Researcher: The target is a bacterial DUF1330 domain-containing protein: MHQTKYYAVAEIDIVDAGWIPDYVREVTRLVEQHGGRYLARTADIEKVEGERSAPGIFLIIEWPSRDAAMTFYESDAYRPYRESRWQGARSEFALVAGEDAGKAARMG

The starting design is an 87-residue minibinder: LEELIERLEERFRGKDFLPNMILANLKAIVRKGEATEEDLRKARIYQALAEQVPPKDEEMRFFKRIVRRAYERIRELAEEARRRRGR

Here is the predicted structure of the unmutated complex.
Amino acid sequence: MHQTKYYAVAEIDIVDAGWIPDYVREVTRLVEQHGGRYLARTADIEKVEGERSAPGIFLIIEWPSRDAAMTFYESDAYRPYRESRWQGARSEFALVAGEDAGKAARMG
Amino acid sequence: LEELIERLEERFRGKDFLPNMILANLKAIVRKGEATEEDLRKARIYQALAEQVPPKDEEMRFFKRIVRRAYERIRELAEEARRRRGR
Repeated sequence: MHQTKYYAVAEIDIVDAGWIPDYVREVTRLVEQHGGRYLARTADIEKVEGERSAPGIFLIIEWPSRDAAMTFYESDAYRPYRESRWQGARSEFALVAGEDAGKAARMG
Repeated sequence: LEELIERLEERFRGKDFLPNMILANLKAIVRKGEATEEDLRKARIYQALAEQVPPKDEEMRFFKRIVRRAYERIRELAEEARRRRGR
């Protein structure tokens, strides 16, 4: 049975620095414990086109399922780190299905 | 200075996220050759992050020096921009 993977895609601009060392260390463990895998966590971002500024940090985390990703995101263990990030950064965070909807669709 | 930042950025790539991220963001500003007040605010944040990194070996001590130099350069660029607007 094929399970659709999900991808957490995040753009982060840092506002305050104090939370970051503990966040990176502890949240990496939590993500991996919940089955997540970092495919990208980088500041090496080349803006090729578009009007928005590139974020300071870009992440792609692969999850074995939507439920795994949301269990991590909503977990009591992550909650204090999530709240620290909300206070110390501007974030855009989306969970994207690992599918090619254009390939599966009939284009009429 | 930009070249030194790039060399250190590459040394930390894939090894140590925080130094790599700090260097990449500072490089983006230095490479522009000009700095806004927002650029300076960001650079101050990255310098503060680098100050929290323990100076446990020569590479890390060098990293901290390069970040300070990048911050000082960005500060100079921001001051130059301010002077052009005021006078």

Where do they meet?

Modeller: Mainly along the binder's second and third helices. From helix 2, Phe17 rests against target Val24, Arg41 and Ile57, Met21 against target Ile14, Ala43 and Ile57, and Ala24 against target Ala43, while Asn25 hydrogen-bonds to the backbone of target Gly56. From helix 3, Ile45 covers target Ile14, Val15 and Ala17, and Leu49 meets target Ala17 and Ile20. Arg13, in a binder loop, forms a salt bridge with target Asp44. All structures and binding changes here are computed, not measured.

Researcher: Call the best design at each point the parent sequence. Phenylalanine in place of the binder's Leu18: keep or toss?

Modeller: Toss; predicted binding worsens. This helix 2 leucine only grazes target Ile20, Pro21 and Val24, and with phenylalanine the binder cannot be placed reliably. A rigid aromatic ring may fit that patch poorly despite being hydrophobic.

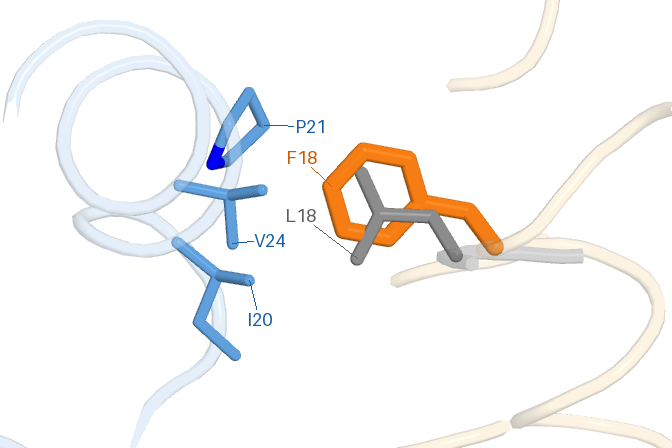
Phenylalanine (orange) in place of binder Leu18 (gray), with target Ile20, Pro21 and Val24 (blue). Dashes in these pictures mark polar contacts in a single prediction; the text goes by what most predictions agree on, which may be fewer bonds.

Researcher: Is the variant with threonine in place of Phe17 a gain, a loss or neutral?

Modeller: A predicted loss. The parent's ring spans target Val24, Arg41 and Ile57, whereas the variant has no convincing bound arrangement. Threonine is probably too small and polar to cover the same surface.

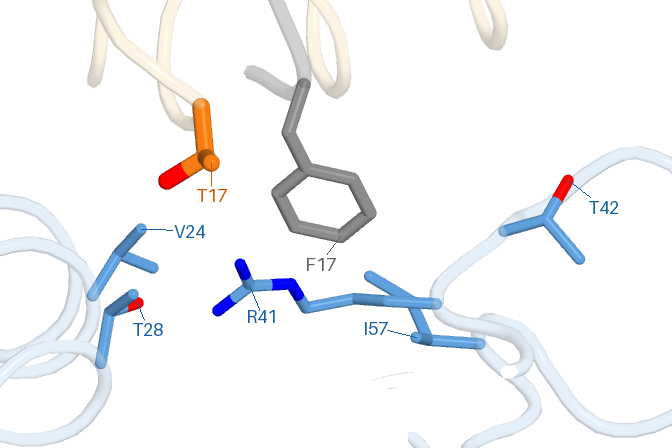
Threonine in place of binder Phe17, with target Val24, Thr28, Arg41, Thr42 and Ile57.

Researcher: What does lysine in place of Ala28 do to affinity?

Modeller: It raises predicted affinity greatly. Alanine at this helix 2 position makes no consistent contact, but lysine hydrogen-bonds to the backbone of target Ala43. Its long side chain presumably carries an amino group to a loop carbonyl beyond alanine's reach. Lys28 joins the parent sequence.

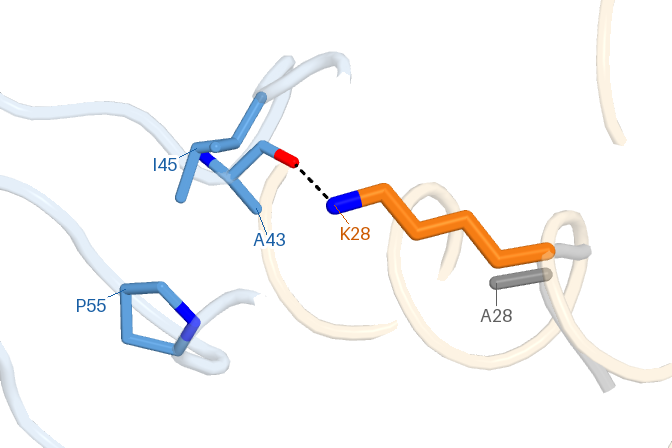
Lysine in place of binder Ala28, with target Ala43, Ile45 and Pro55.

Researcher: Would leucine in place of that Lys28 tighten or loosen the grip?

Modeller: Loosen it considerably, by prediction. Leucine's side chain cannot donate the hydrogen bond to target Ala43, and the complex becomes uncertain. This suggests that lysine contributes more than bulk.

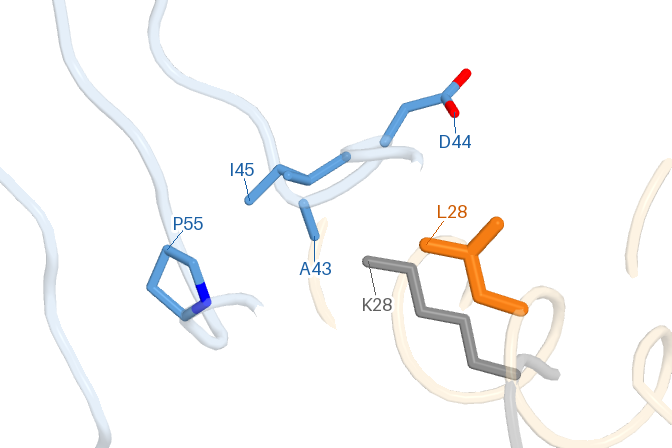
Leucine in place of binder Lys28, with target Ala43, Asp44, Ile45 and Pro55.

Researcher: What would you anticipate from tryptophan in place of Leu18?

Modeller: A steep decline in predicted binding. In the current parent, Leu18 lies against target Pro21; with tryptophan, no dependable placement emerges. As with phenylalanine, the ring may be too bulky for the space.

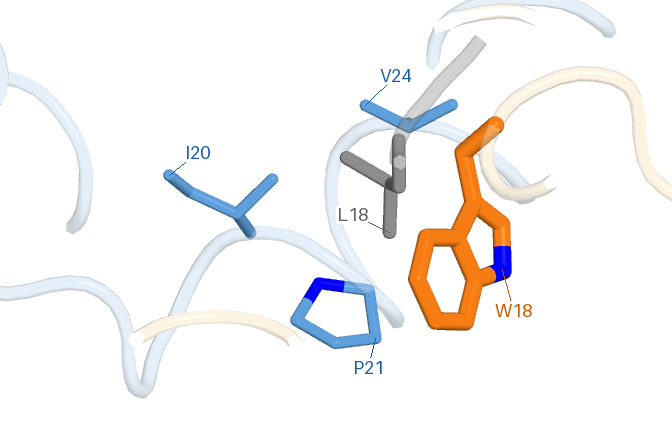
Tryptophan in place of binder Leu18, with target Ile20, Pro21 and Val24.

Researcher: Isoleucine in place of Leu18: keep or toss?

Modeller: Keep; modelled binding improves. Contact shifts from Pro21 to Ile20 and Val24 on the target's helix. The two side chains are the same size, so the benefit probably comes from shape, with isoleucine branching nearer the backbone. The parent sequence now carries Ile18 and Lys28.

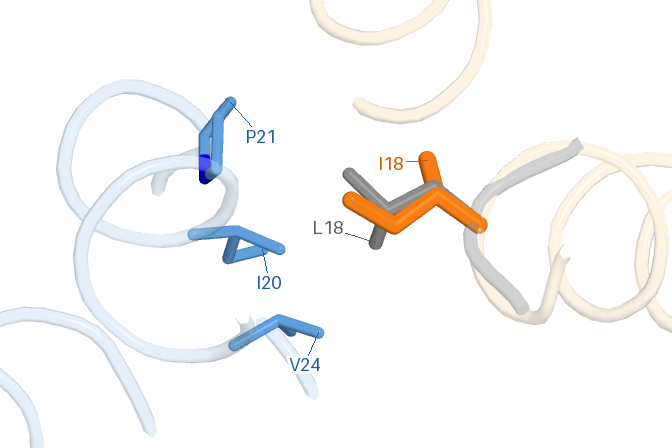
Isoleucine in place of binder Leu18, with target Ile20, Pro21 and Val24.

Researcher: How would you label leucine in place of Gln52: gain, loss or neutral?

Modeller: A computed gain. On helix 3, glutamine hydrogen-bonds to the backbone of target Ala17, while leucine nestles against target Ala17 and Pro21. Covering these nonpolar residues may be worth more than a hydrogen bond that water could also supply. Leu52 is carried forward.

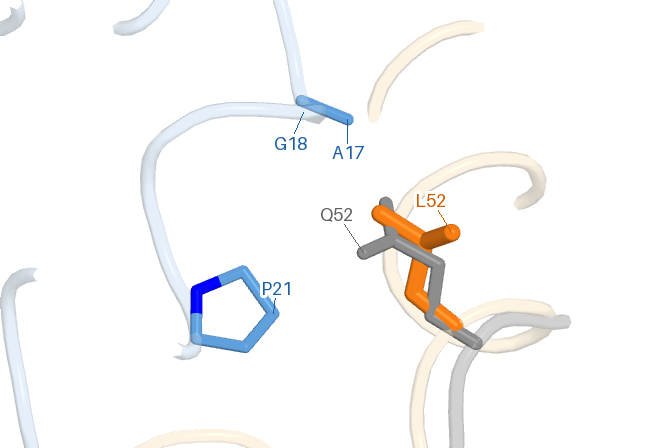
Leucine in place of binder Gln52, with target Ala17, Gly18 and Pro21.

Researcher: How does affinity respond to tyrosine in place of Phe17?

Modeller: It is predicted to fall sharply. Phe17 now sits among target Val24, Arg41, Thr42 and Ile57, and the variant has no trustworthy bound structure. Tyrosine adds only a hydroxyl, which might crowd these neighbours or be buried without a partner.

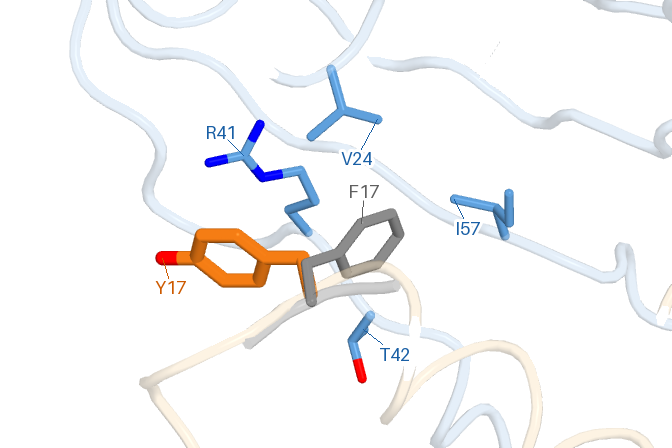
Tyrosine in place of binder Phe17, overlaid on the parent's pose, with target Val24, Arg41, Thr42 and Ile57.

Researcher: Would alanine in place of Leu49 make the hold tighter or looser?

Modeller: Looser, in the prediction. Leu49 reaches from helix 3 to target Ala17, Ile20 and Pro21, but alanine merely brushes Ala17. The substitution likely leaves that hydrophobic patch poorly covered.

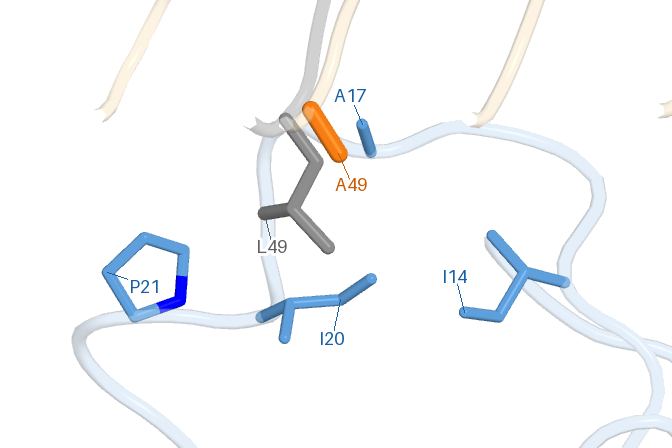
Alanine in place of binder Leu49, with target Ile14, Ala17, Ile20 and Pro21.

Researcher: What do you expect with arginine in place of Leu49?

Modeller: A large drop in computed binding. Leucine's fit against target Ala17, Ile20 and Pro21 gives way to a complex that cannot be modelled with confidence. Arginine has ample length, but burying its charge against nonpolar residues is probably costly.

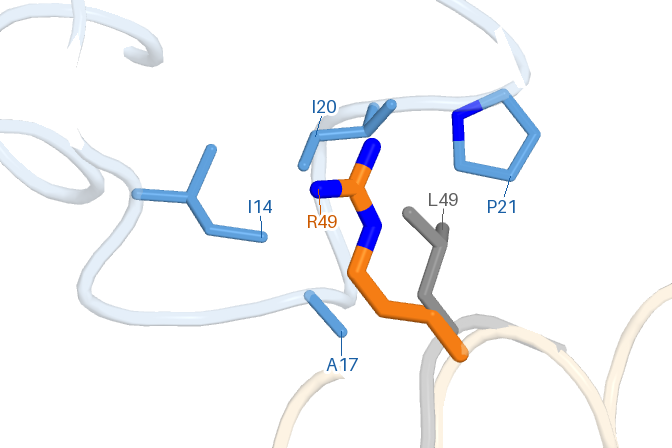
Arginine in place of binder Leu49, overlaid on the parent's pose, with target Ile14, Ala17, Ile20 and Pro21.

Researcher: Arginine in place of the binder's Ile45: keep or toss?

Modeller: Toss; predicted binding is much worse. This helix 3 isoleucine lies on target Ile14 and Val15, and arginine leaves the binder's position unresolved. Here too, a charged group seems ill suited to a hydrophobic surface.

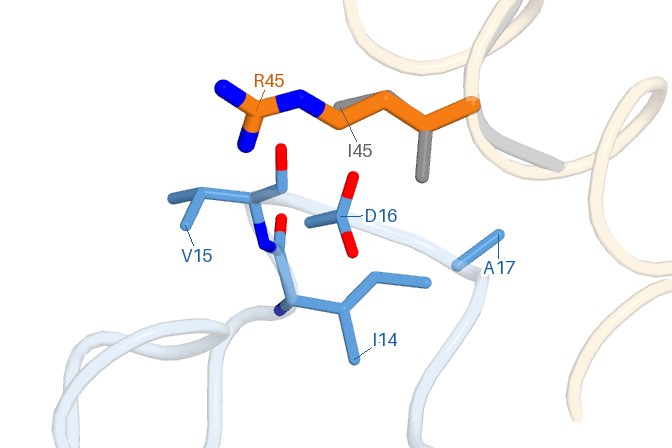
Arginine in place of binder Ile45, overlaid on the parent's pose, with target Ile14, Val15, Asp16 and Ala17.

Researcher: Gain, loss or neutral for tyrosine in place of Leu49?

Modeller: A heavy predicted loss. No reliable arrangement replaces leucine's contacts with target Ala17, Ile20 and Pro21. Taken with alanine and arginine, this suggests the position needs a nonpolar side chain of intermediate size.

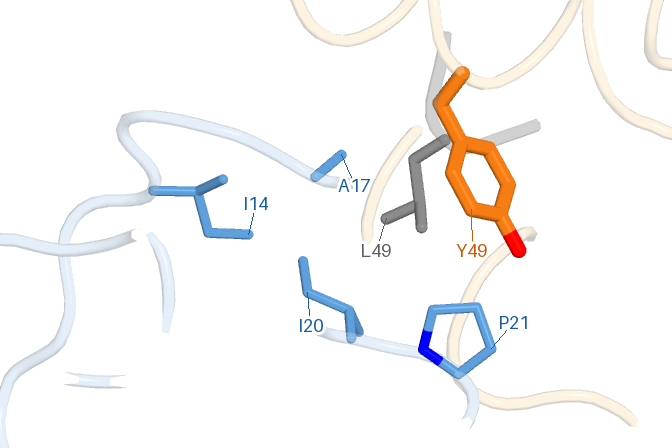
Tyrosine in place of binder Leu49, with target Ile14, Ala17, Ile20 and Pro21.

Researcher: What does valine in place of the binder's Ile45 do to affinity?

Modeller: Nothing meaningful; predicted affinity holds steady. Valine retains target Ile14 and Val15 and also meets Asp16. The smaller branched side chain apparently suffices, though the added contact brings no evident benefit. The parent keeps Ile45.

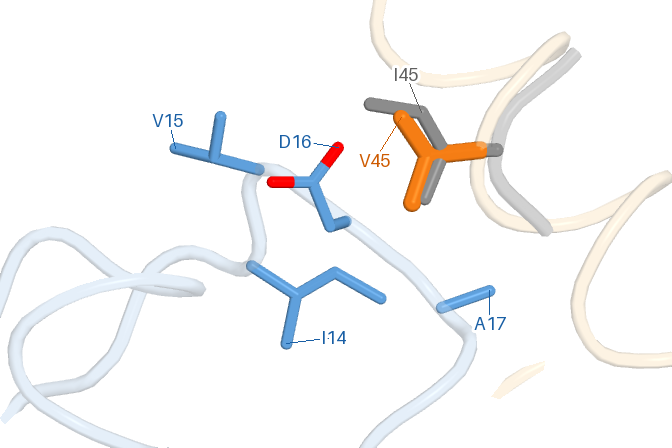
Valine in place of binder Ile45, with target Ile14, Val15, Asp16 and Ala17.

Researcher: Would leucine in place of that same Ile45 tighten or loosen the grip?

Modeller: Neither, as modelled. Leucine rests on target Ile14 and Val15 just as isoleucine does, so branching seems to matter less here than at binder position 18. The parent sequence is unchanged.

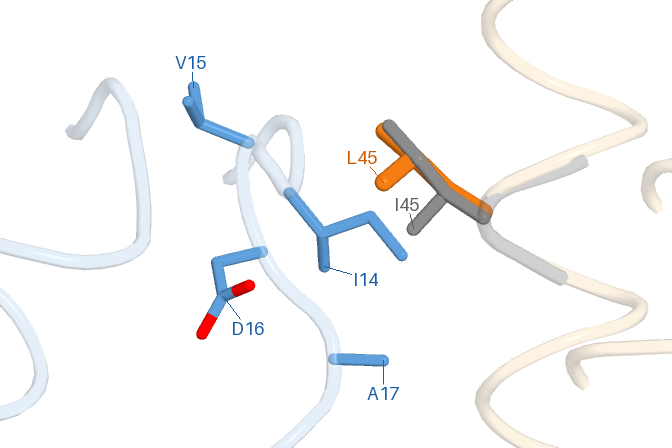
Leucine in place of binder Ile45, with target Ile14, Val15, Asp16 and Ala17.

Researcher: What outcome would you anticipate for isoleucine in place of Tyr46?

Modeller: A large decline in predicted binding. Tyrosine, on helix 3, leans on target Ile14, which isoleucine scarcely reaches. Binder Asn25 also stops packing against target Gly56, so the ring may help seat the neighbouring helix as well.

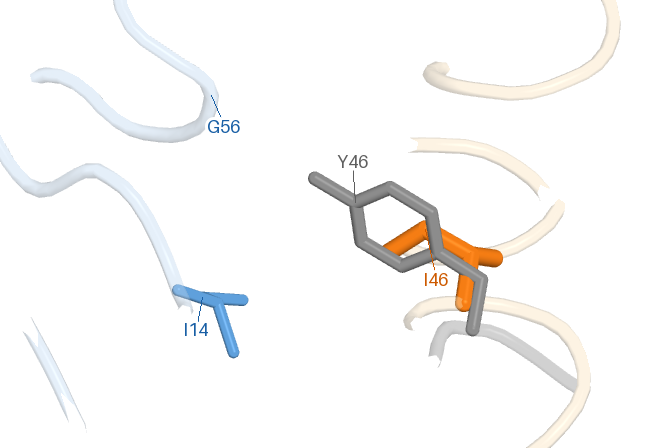
Isoleucine in place of binder Tyr46, with target Ile14 and Gly56.

Researcher: Isoleucine in place of Leu52: keep or toss?

Modeller: Either; computed binding is about the same, so Leu52 stays. Isoleucine holds on to target Ala17 but gives up Pro21. The contacts do not explain why that costs so little.

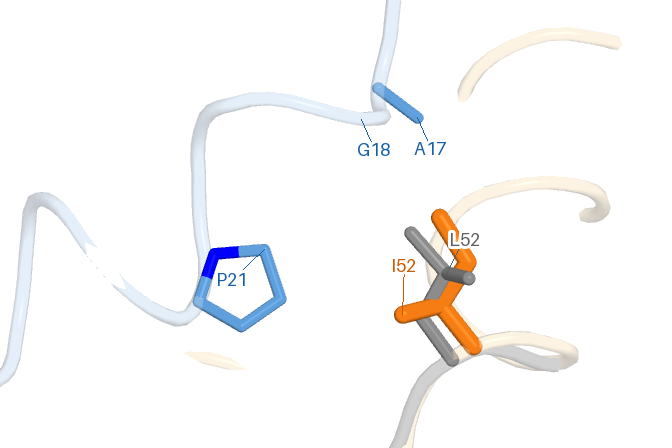
Isoleucine in place of binder Leu52, with target Ala17, Gly18 and Pro21.

Researcher: With Ile18 and Leu52 now present, is leucine in place of Lys28 a gain, a loss or neutral?

Modeller: A predicted loss, though milder than in the earlier parent. The hydrogen bond to target Ala43 disappears, and leucine finds no lasting contact. Better packing elsewhere may cushion the substitution, but Lys28 stays.

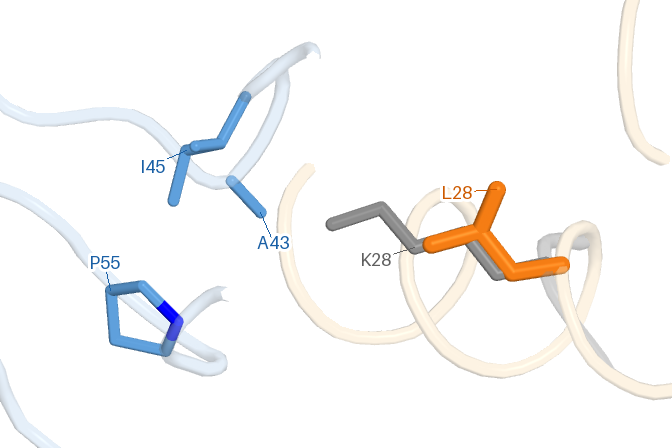
Leucine in place of binder Lys28, with target Ala43, Ile45 and Pro55.

Researcher: Which variant ranks best overall?

Modeller: The one combining Ile18, Lys28 and Leu52. It is predicted to bind far better than the starting design, with a confidently modelled interface. Its sequence is: LEELIERLEERFRGKDFIPNMILANLKKIVRKGEATEEDLRKARIYQALAELVPPKDEEMRFFKRIVRRAYERIRELAEEARRRRGR

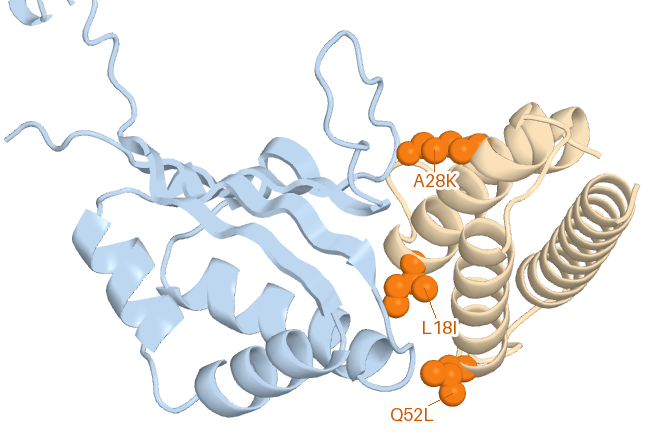
The whole final complex, with the target pale blue, the binder pale orange, and the substituted Ile18, Lys28 and Leu52 as orange spheres.

Researcher: So what does this target want from a binder?

Modeller: The predictions favor closely fitted hydrophobic side chains supported by a few polar contacts. On binder helix 2, that means phenylalanine at 17, isoleucine at 18 against target Ile20 and Val24, and lysine at 28 to reach the backbone of target Ala43. On helix 3, they favor isoleucine, valine or leucine at 45 and tyrosine at 46, both over target Ile14, then leucine at 49 and leucine or isoleucine at 52, around target Ala17. Binder Arg13, Met21, Ala24 and Asn25 also make contacts, and binder Arg41 sits near the like-charged target Arg90, but no variant tests their contributions.

The predictions argue against aromatic rings at binder positions 18 and 49, arginine at 45 or 49, and threonine or tyrosine at 17. They also disfavor trimming Leu49 to alanine, swapping Tyr46 for isoleucine, or trading the hydrogen bond of Lys28 for a nonpolar side chain.